# Substitutions in a minibinder against an Azotobacter acetyltransferase

A glutamine near the C terminus of the target, a GNAT family acetyltransferase from Azotobacter, lay within reach of both helix 3 and helix 5 of an 88-residue minibinder. Beside it stretched a mostly helical surface of leucines and alanines, bordered by arginines.

Target sequence: MIRIERLGKDTPRSGFDCGDAALDDFISRYALQQQSRQLSRCYVALSREGRLAGFYTLSAASIAFEELPEDLGKRLPRYPLPAIRLGRFAVAREYQGQGLGRDMLAHALRRVVEAADIIGIAFVLVDAKHEHAARFYRRLGFVPLLERPLTLVLPLATLAQAL

Starting binder sequence: METLYEFIERQLKENPGDYKKVADEALKFVKEHPKRKYSDKDLGLLAKTMKKAGMSPKEARSKLKEVLPNSESDISKFETFLLLLYSR

This is the structural model for those sequences.
């Protein structure tokens, strides 16, 4: 059984391989440092044996009003809108294709809804690495920003209806 | 006119505990209003009701597609609700 928890000092981080060198390097070298500096929050998926199966990060963000599709900007003020970025998202090669990515995404979205209970947050923002990833998020109701087709958003109001 | 959300709430009050019947009546409501637009609130409560009725995510998705075959946006929102409701 995979469990998901906050990155800690004792979390095993070496040897992670998701197929993207930048993401592999991030979890091994920078994730804990960024967390200690309050630049992001990192969550890790651990196997029963304690192996690092995946991770994601959450951080504060804003969306320029002009980047929103017309329907999403309706009735919103014309200044930067508060958001949470689901910034980095990786699944280790040996755990890919097993549904872990969907489980991690659900976990992340629940954390976003919890955070929105404390502070004002209008959108969840994701950065897709490529068109295939963008298509996955579009199937879940995420909508691309204007002029940034690989950056997609989902309204918090939509998420709140699930919970 | 009564929204889907309001319809479901009324059905739950009239049929306490009978989530299967309420889910069936809600799907009938959607089928009988094929050109209506449904809000996030409508689809969220529908998904919750279907889960409480004991439907699997596969069954819930299939039943919604049967009554809303041409609404890709509603199906996409519903997939998010299924993801959250049925995840650990």

All structures and outcomes here were computed, not measured. Each candidate was made from and compared with the baseline, the best design up to that point.

## Lys48Thr

With Lys48Thr, predicted affinity fell. In helix 3 of the starting binder, Lys48 had hydrogen-bonded to the backbone of target Gln161 and rested against Ala162 and Leu163. Threonine was probably too short to reach that end of the target chain, although the candidate could not be placed reliably enough to show this.

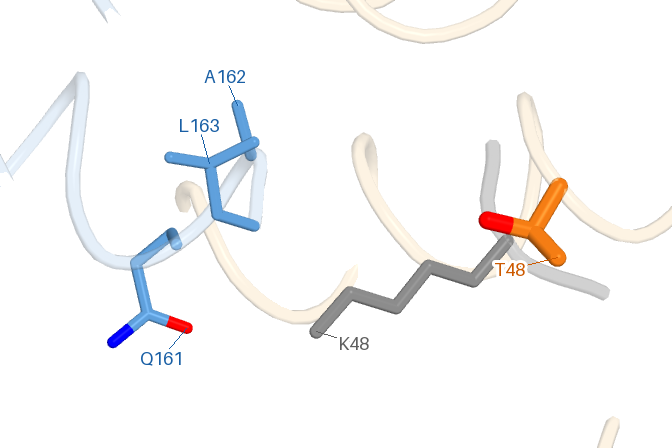
Lys48Thr, with the old side chain in gray, the new one in orange, and target Gln161, Ala162 and Leu163 in blue. Only one of the repeated predictions is pictured each time, with dashes for its possible hydrogen bonds; the text counts only contacts that most of the models share.

## Asp40Asn

The Asp40Asn candidate was predicted to bind worse. Binder Asp40, also in helix 3, had hydrogen-bonded to target Thr158 and lain against both it and Gln161. Asparagine has a similar shape but no charge, and may have been a poorer hydrogen-bond acceptor. Its own contacts remained uncertain.

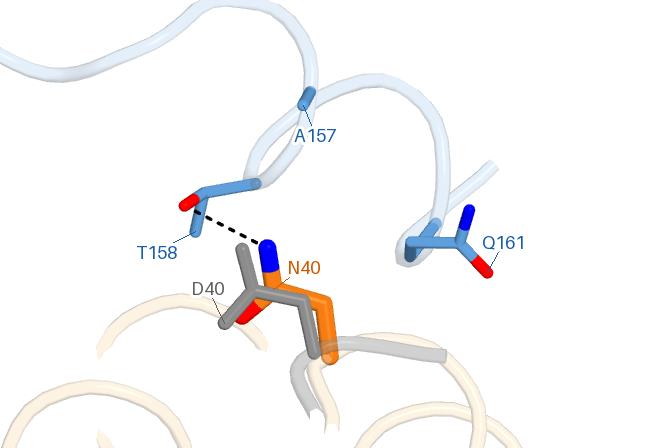
Asp40Asn beside target Ala157, Thr158 and Gln161.

## Leu83Ala

Leu83Ala made the modelled interface deteriorate. From helix 5 of the binder, Leu83 had reached target Arg102, Leu105, Ala106 and Leu140. No dependable binding geometry emerged for the candidate, but a methyl group presumably could not cover this largely nonpolar patch as leucine had.

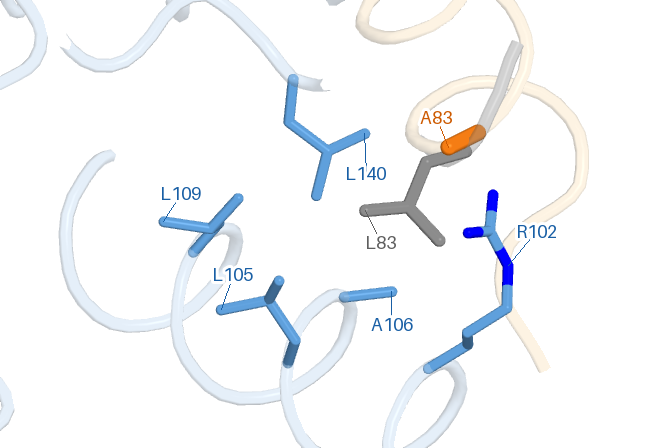
Leu83Ala, superimposed on the baseline pose, with target Arg102, Leu105, Ala106, Leu109 and Leu140.

## Glu79Asn + Thr80Ala

Glu79Asn + Thr80Ala left the design less likely to bind, by the model. Binder Glu79 had only grazed target Arg102, Arg139 and Leu140, while binder Thr80 had hydrogen-bonded to the backbone of that leucine. With both changed and the new complex poorly defined, neither substitution could be blamed separately.

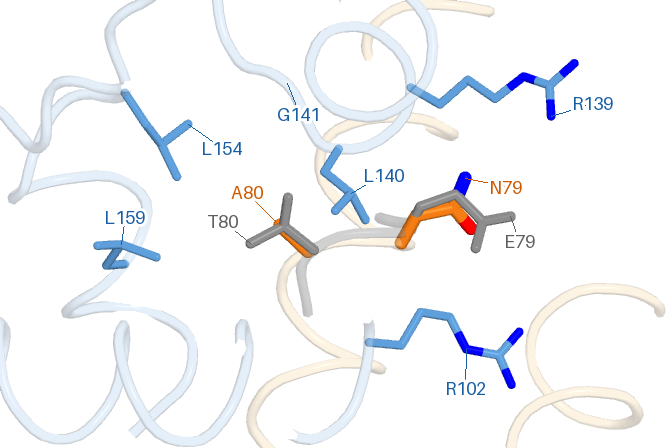
Glu79Asn + Thr80Ala among target Arg102, Arg139, Leu140, Gly141, Leu154 and Leu159.

## Phe81Asn + Leu85Asp

For Phe81Asn + Leu85Asp, predicted affinity dropped. The binder's Phe81 ring had lain against target Thr158, Gln161 and Ala162, and its Leu85 had brushed target Arg110 and Ala162. Polar groups are costly to bury without partners, which may explain why this pair gave no convincing placement.

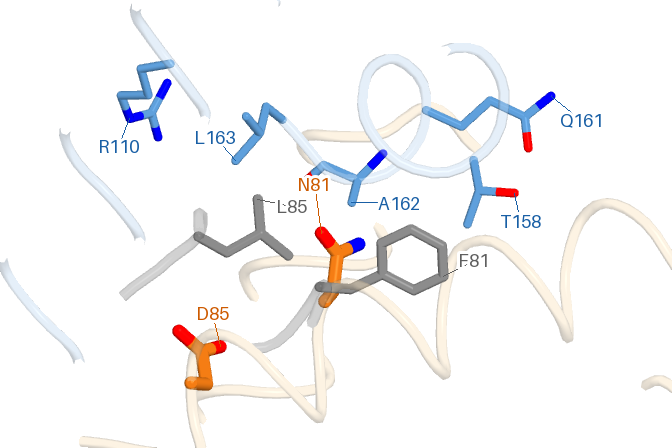
Phe81Asn + Leu85Asp with target Arg110, Thr158, Gln161, Ala162 and Leu163.

## Phe81Asp + Arg88Lys

The Phe81Asp + Arg88Lys candidate was predicted to bind worse, so the starting design remained the baseline. Binder Arg88 had made only glancing contact with target Met1 and Arg110, and lysine preserved its charge. Exchanging the ring at binder position 81 for a carboxylate seemed the likelier cause, though that substitution was not isolated and the pose was unreliable.

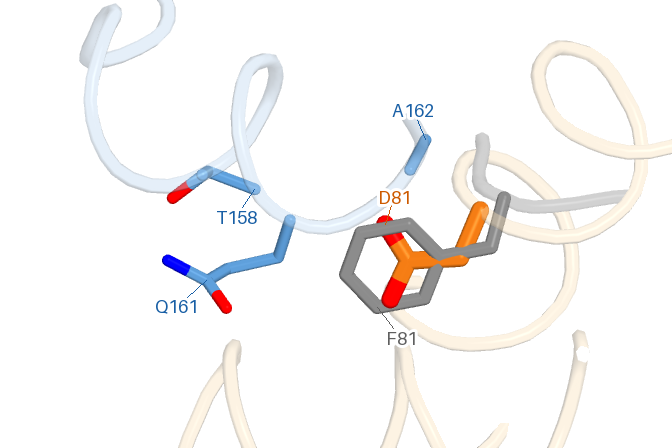
Phe81Asp, superimposed on the baseline pose, with target Thr158, Gln161 and Ala162.

## Ser76Gly + Glu79Asn

With Ser76Gly + Glu79Asn, the modelled interface improved, and this candidate became the baseline. Binder Asn79 hydrogen-bonded to the backbone of target Arg139, which glutamate had merely skimmed. An amide can donate to a backbone carbonyl where a carboxylate cannot, a plausible advantage, though the credit belonged to the pair. Binder Gly76, like the serine, sat lightly against target residues 139 to 141. Elsewhere, binder Lys77 settled against target Thr158, and binder Leu83 lost its packing with target Leu140.

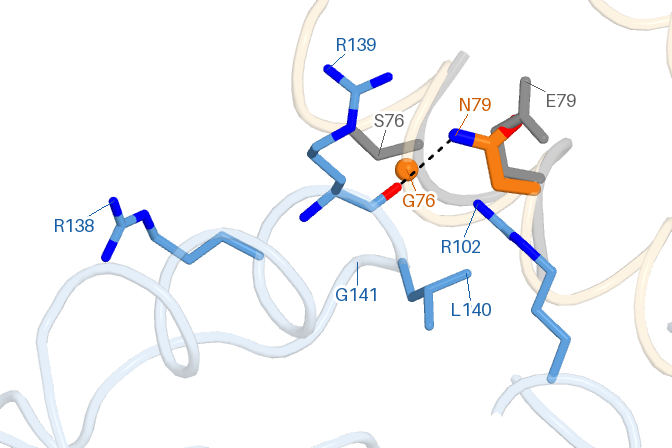
Ser76Gly + Glu79Asn near target Arg102, Arg138, Arg139, Leu140 and Gly141.

## Thr80Val

Thr80Val left predicted affinity essentially unchanged and was not kept. Replacing the hydroxyl with a methyl removed the hydrogen bond to the backbone of target Leu140, leaving faint contact with Leu109, Leu140, Leu154 and Leu159. Binder Lys77 also came away from target Thr158. The hydrogen bond therefore appeared dispensable in these nonpolar surroundings.

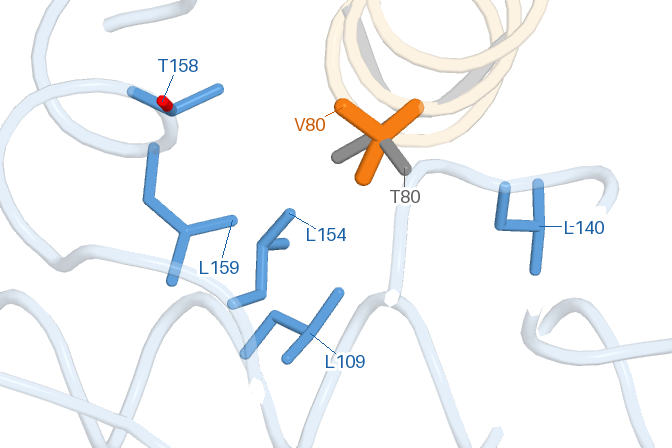
Thr80Val amid target Leu109, Leu140, Leu154, Thr158 and Leu159.

## Gly76Ser + Asn79Met

After Gly76Ser + Asn79Met, predicted affinity fell sharply, and the binder's position became uncertain. Methionine's side chain could not reproduce the asparagine's hydrogen bond to the backbone of target Arg139, while serine put a side chain back beside target Gly141. Either change could have contributed.

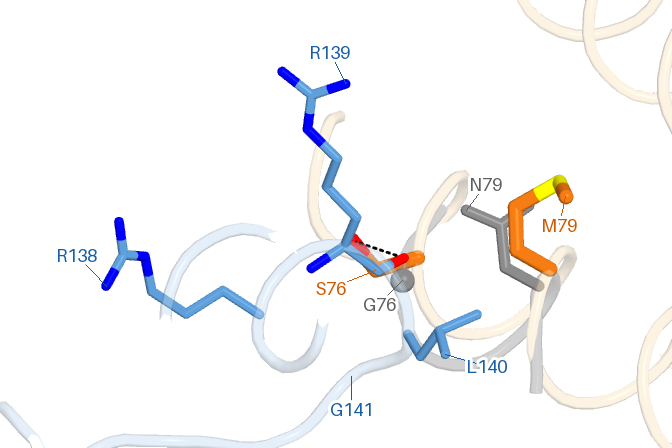
Gly76Ser + Asn79Met beside target Arg138, Arg139, Leu140 and Gly141.

## Leu84Pro

Leu84Pro made the design far less likely to bind, by the model. Binder Leu84 had contacted target Ala162 and used its backbone to hydrogen-bond with target Arg110. Proline lacks the amide hydrogen that a helix relies on, so it probably distorted the end of helix 5, although there was no trustworthy complex to inspect.

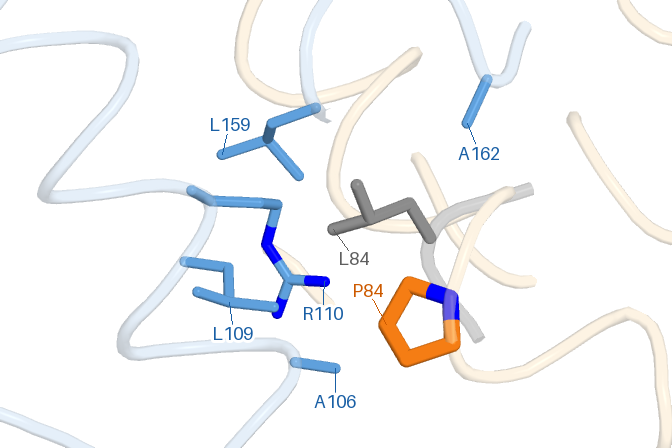
Leu84Pro with target Ala106, Leu109, Arg110, Leu159 and Ala162.

## Lys77Arg + Phe81Ile

The Lys77Arg + Phe81Ile candidate was predicted to bind better and was carried forward. Both binder positions kept their partners, Arg77 against target Thr158 and Ile81 against target Thr158, Gln161 and Ala162. The gains lay elsewhere: binder Lys37 formed a salt bridge with target Asp71, binder Asp40 added a hydrogen bond to the backbone of target Thr158, and binder Thr80 met target Leu154. The pair may have let the helices seat more closely.

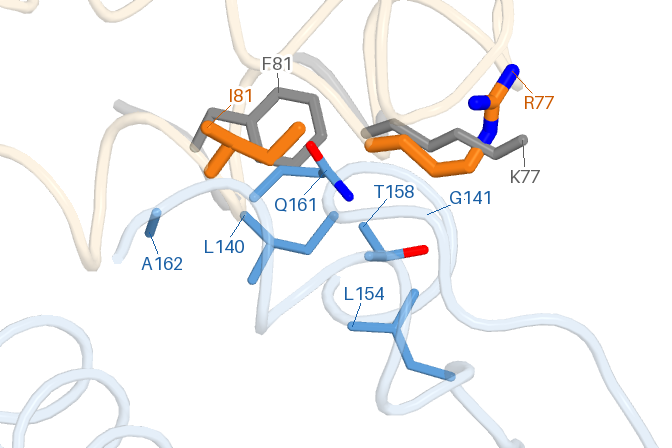
Lys77Arg + Phe81Ile with target Leu140, Gly141, Leu154, Thr158, Gln161 and Ala162.

## Lys41Leu + Ile81Asn

Under Lys41Leu + Ile81Asn, the modelled interface deteriorated severely. Binder Leu41 lay more fully against target Gln161 than lysine had, but binder Asn81 retained only target Ala162. Binder Lys37, Thr80 and Leu84 lost their respective contacts with target Asp71, Leu154 and Leu109, and a new salt bridge from binder Arg88 to target Asp103 did not compensate. The result again suggested that position 81 suited a nonpolar side chain.

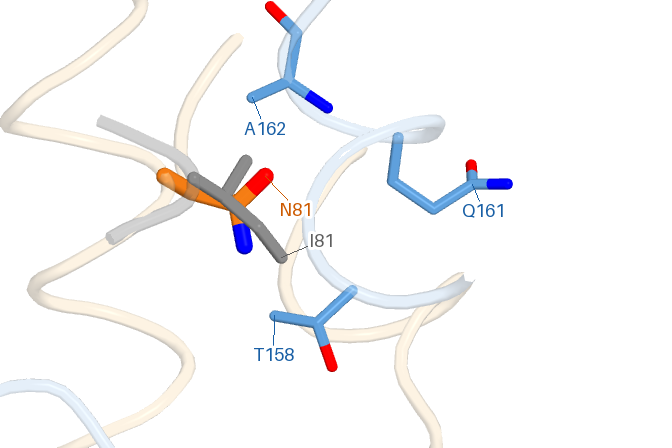
Ile81Asn facing target Thr158, Gln161 and Ala162.

## Thr80Leu

Thr80Leu lowered predicted affinity. Leucine traded the hydrogen bond to the backbone of target Leu140 for packing against Leu154, Leu159 and Ala162, and binder Asn79, Leu83 and Leu84 gained packing too. In helix 3, however, binder Asp40 lost its hydrogen bonds to target Thr158, and binder Lys37 its salt bridge. The extra bulk may have levered that helix away.

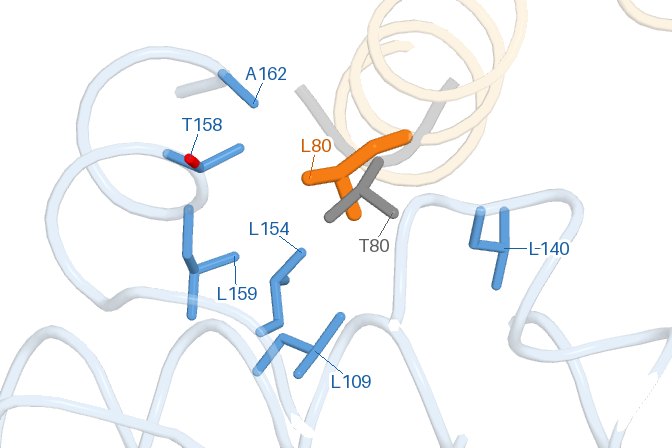
Thr80Leu among target Leu109, Leu140, Leu154, Thr158, Leu159 and Ala162.

## Glu72Asp

The Glu72Asp candidate was predicted to bind about as well as the baseline, which stayed in place. Binder Glu72 had scarcely reached target Arg138, and the shorter aspartate made no consistent contact. This peripheral position apparently had little to lose.

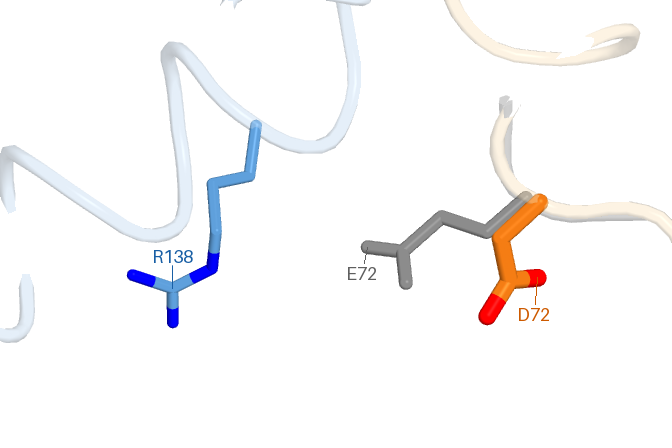
Glu72Asp with target Arg138.

## Thr80Ala

With Thr80Ala, predicted affinity rose, giving a new baseline. Alanine gave up the hydrogen bond to target Leu140 and only brushed Leu140, Leu154 and Leu159. Meanwhile binder Gly76 formed a backbone-to-backbone hydrogen bond with target Gly141, and binder Leu83 regained target Leu140. A smaller residue plausibly let helix 5 draw closer, consistent with valine being neutral and leucine unfavorable. Alanine had fared worse alongside Glu79Asn in the starting design, so its benefit probably depended on the intervening substitutions at positions 76, 77 or 81.

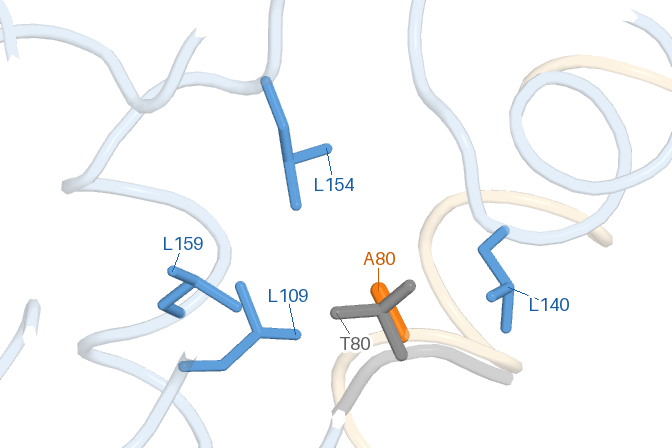
Thr80Ala amid target Leu109, Leu140, Leu154 and Leu159.

## Arg77Thr

Arg77Thr made binding less likely, by the model. Where arginine had lain against target Thr158, threonine only skimmed it and Gly141. Binder Ile81 also lost its packing with that target threonine, and binder Asp40 its hydrogen bond to the same residue's backbone, although binder Ala80 gained packing with target Leu154. The long side chain may have steadied its neighbors' contacts.

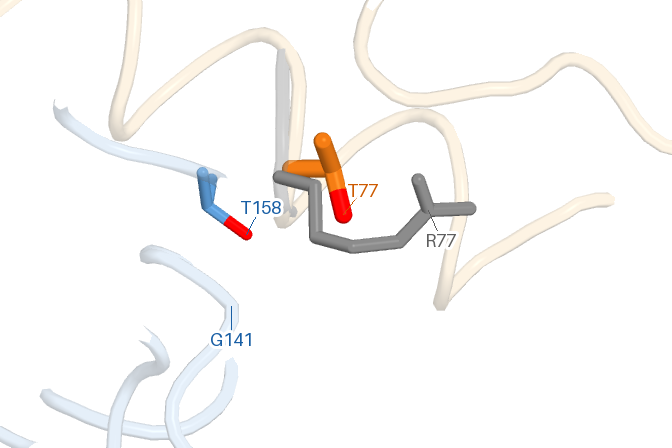
Arg77Thr near target Gly141 and Thr158.

## Asp40Ala + Gly76Leu

For Asp40Ala + Gly76Leu, predicted affinity fell steeply. Binder Ala40 still touched target Thr158 and Gln161 but lacked the aspartate's hydrogen bonds. Binder Leu76 leaned on target Arg139, and the backbone bond to target Gly141 disappeared. Binder Lys48 also lost its hydrogen bond to target Gln161, and binder Ile81 its packing with target Thr158 and Gln161. Both helices seemed to loosen, and the two substitutions' shares could not be separated.

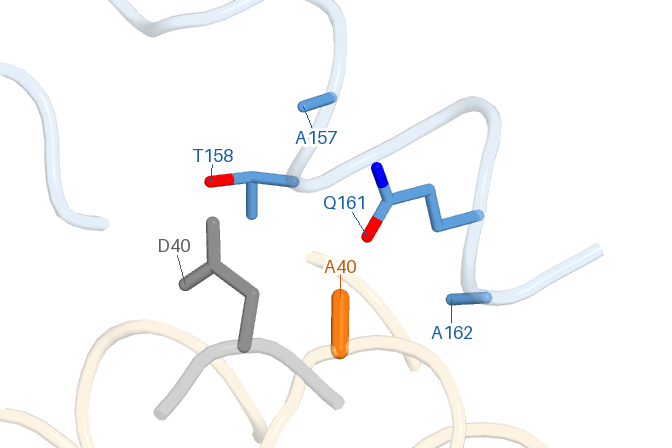
Asp40Ala beside target Ala157, Thr158, Gln161 and Ala162.

## Ser76Gly + Lys77Arg + Glu79Asn + Thr80Ala + Phe81Ile

The best design carried these five substitutions, all in helix 5. It was predicted to bind far better than the start, and its interface was modelled with confidence.

Final binder sequence: METLYEFIERQLKENPGDYKKVADEALKFVKEHPKRKYSDKDLGLLAKTMKKAGMSPKEARSKLKEVLPNSESDIGRFNAILLLLYSR

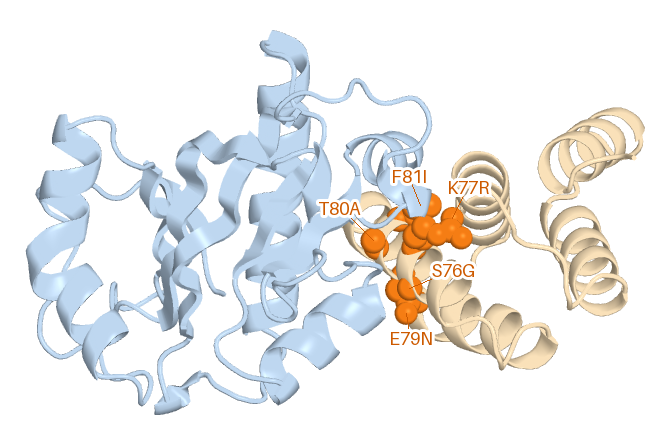
The whole final complex, with the target in pale blue, the binder in pale orange, and side chains that differ from the start as orange spheres.

## What the target wanted from a binder

The predictions favored a nonpolar face on an unbroken helix 5: isoleucine at binder position 81 against target Thr158, Gln161 and Ala162, leucine at 83 over target Leu105, Ala106 and Leu140, and leucine at 84 against target Leu109, Leu159 and Ala162. They also favored small residues where the helix approached the target, with glycine at 76 and, in that setting, alanine at 80. A long side chain such as arginine suited position 77.

The favored polar contacts largely engaged the target's backbone, with binder Asn79 bonding to target Arg139, binder Lys48 to target Gln161 and Leu163, and binder Asp40 to both the backbone and side chain of target Thr158. Binder Ser87 hydrogen-bonded to target Arg110, and binder Arg61 sat near the like charge of target Arg102, but neither position was varied.

The predictions argued against shortening binder residues 48, 77 or 83, neutralizing Asp40, adding bulk at 80 or placing proline at 84. Polar residues at 81, larger residues at 76 and methionine at 79 also looked unfavorable, although that evidence came only from paired substitutions.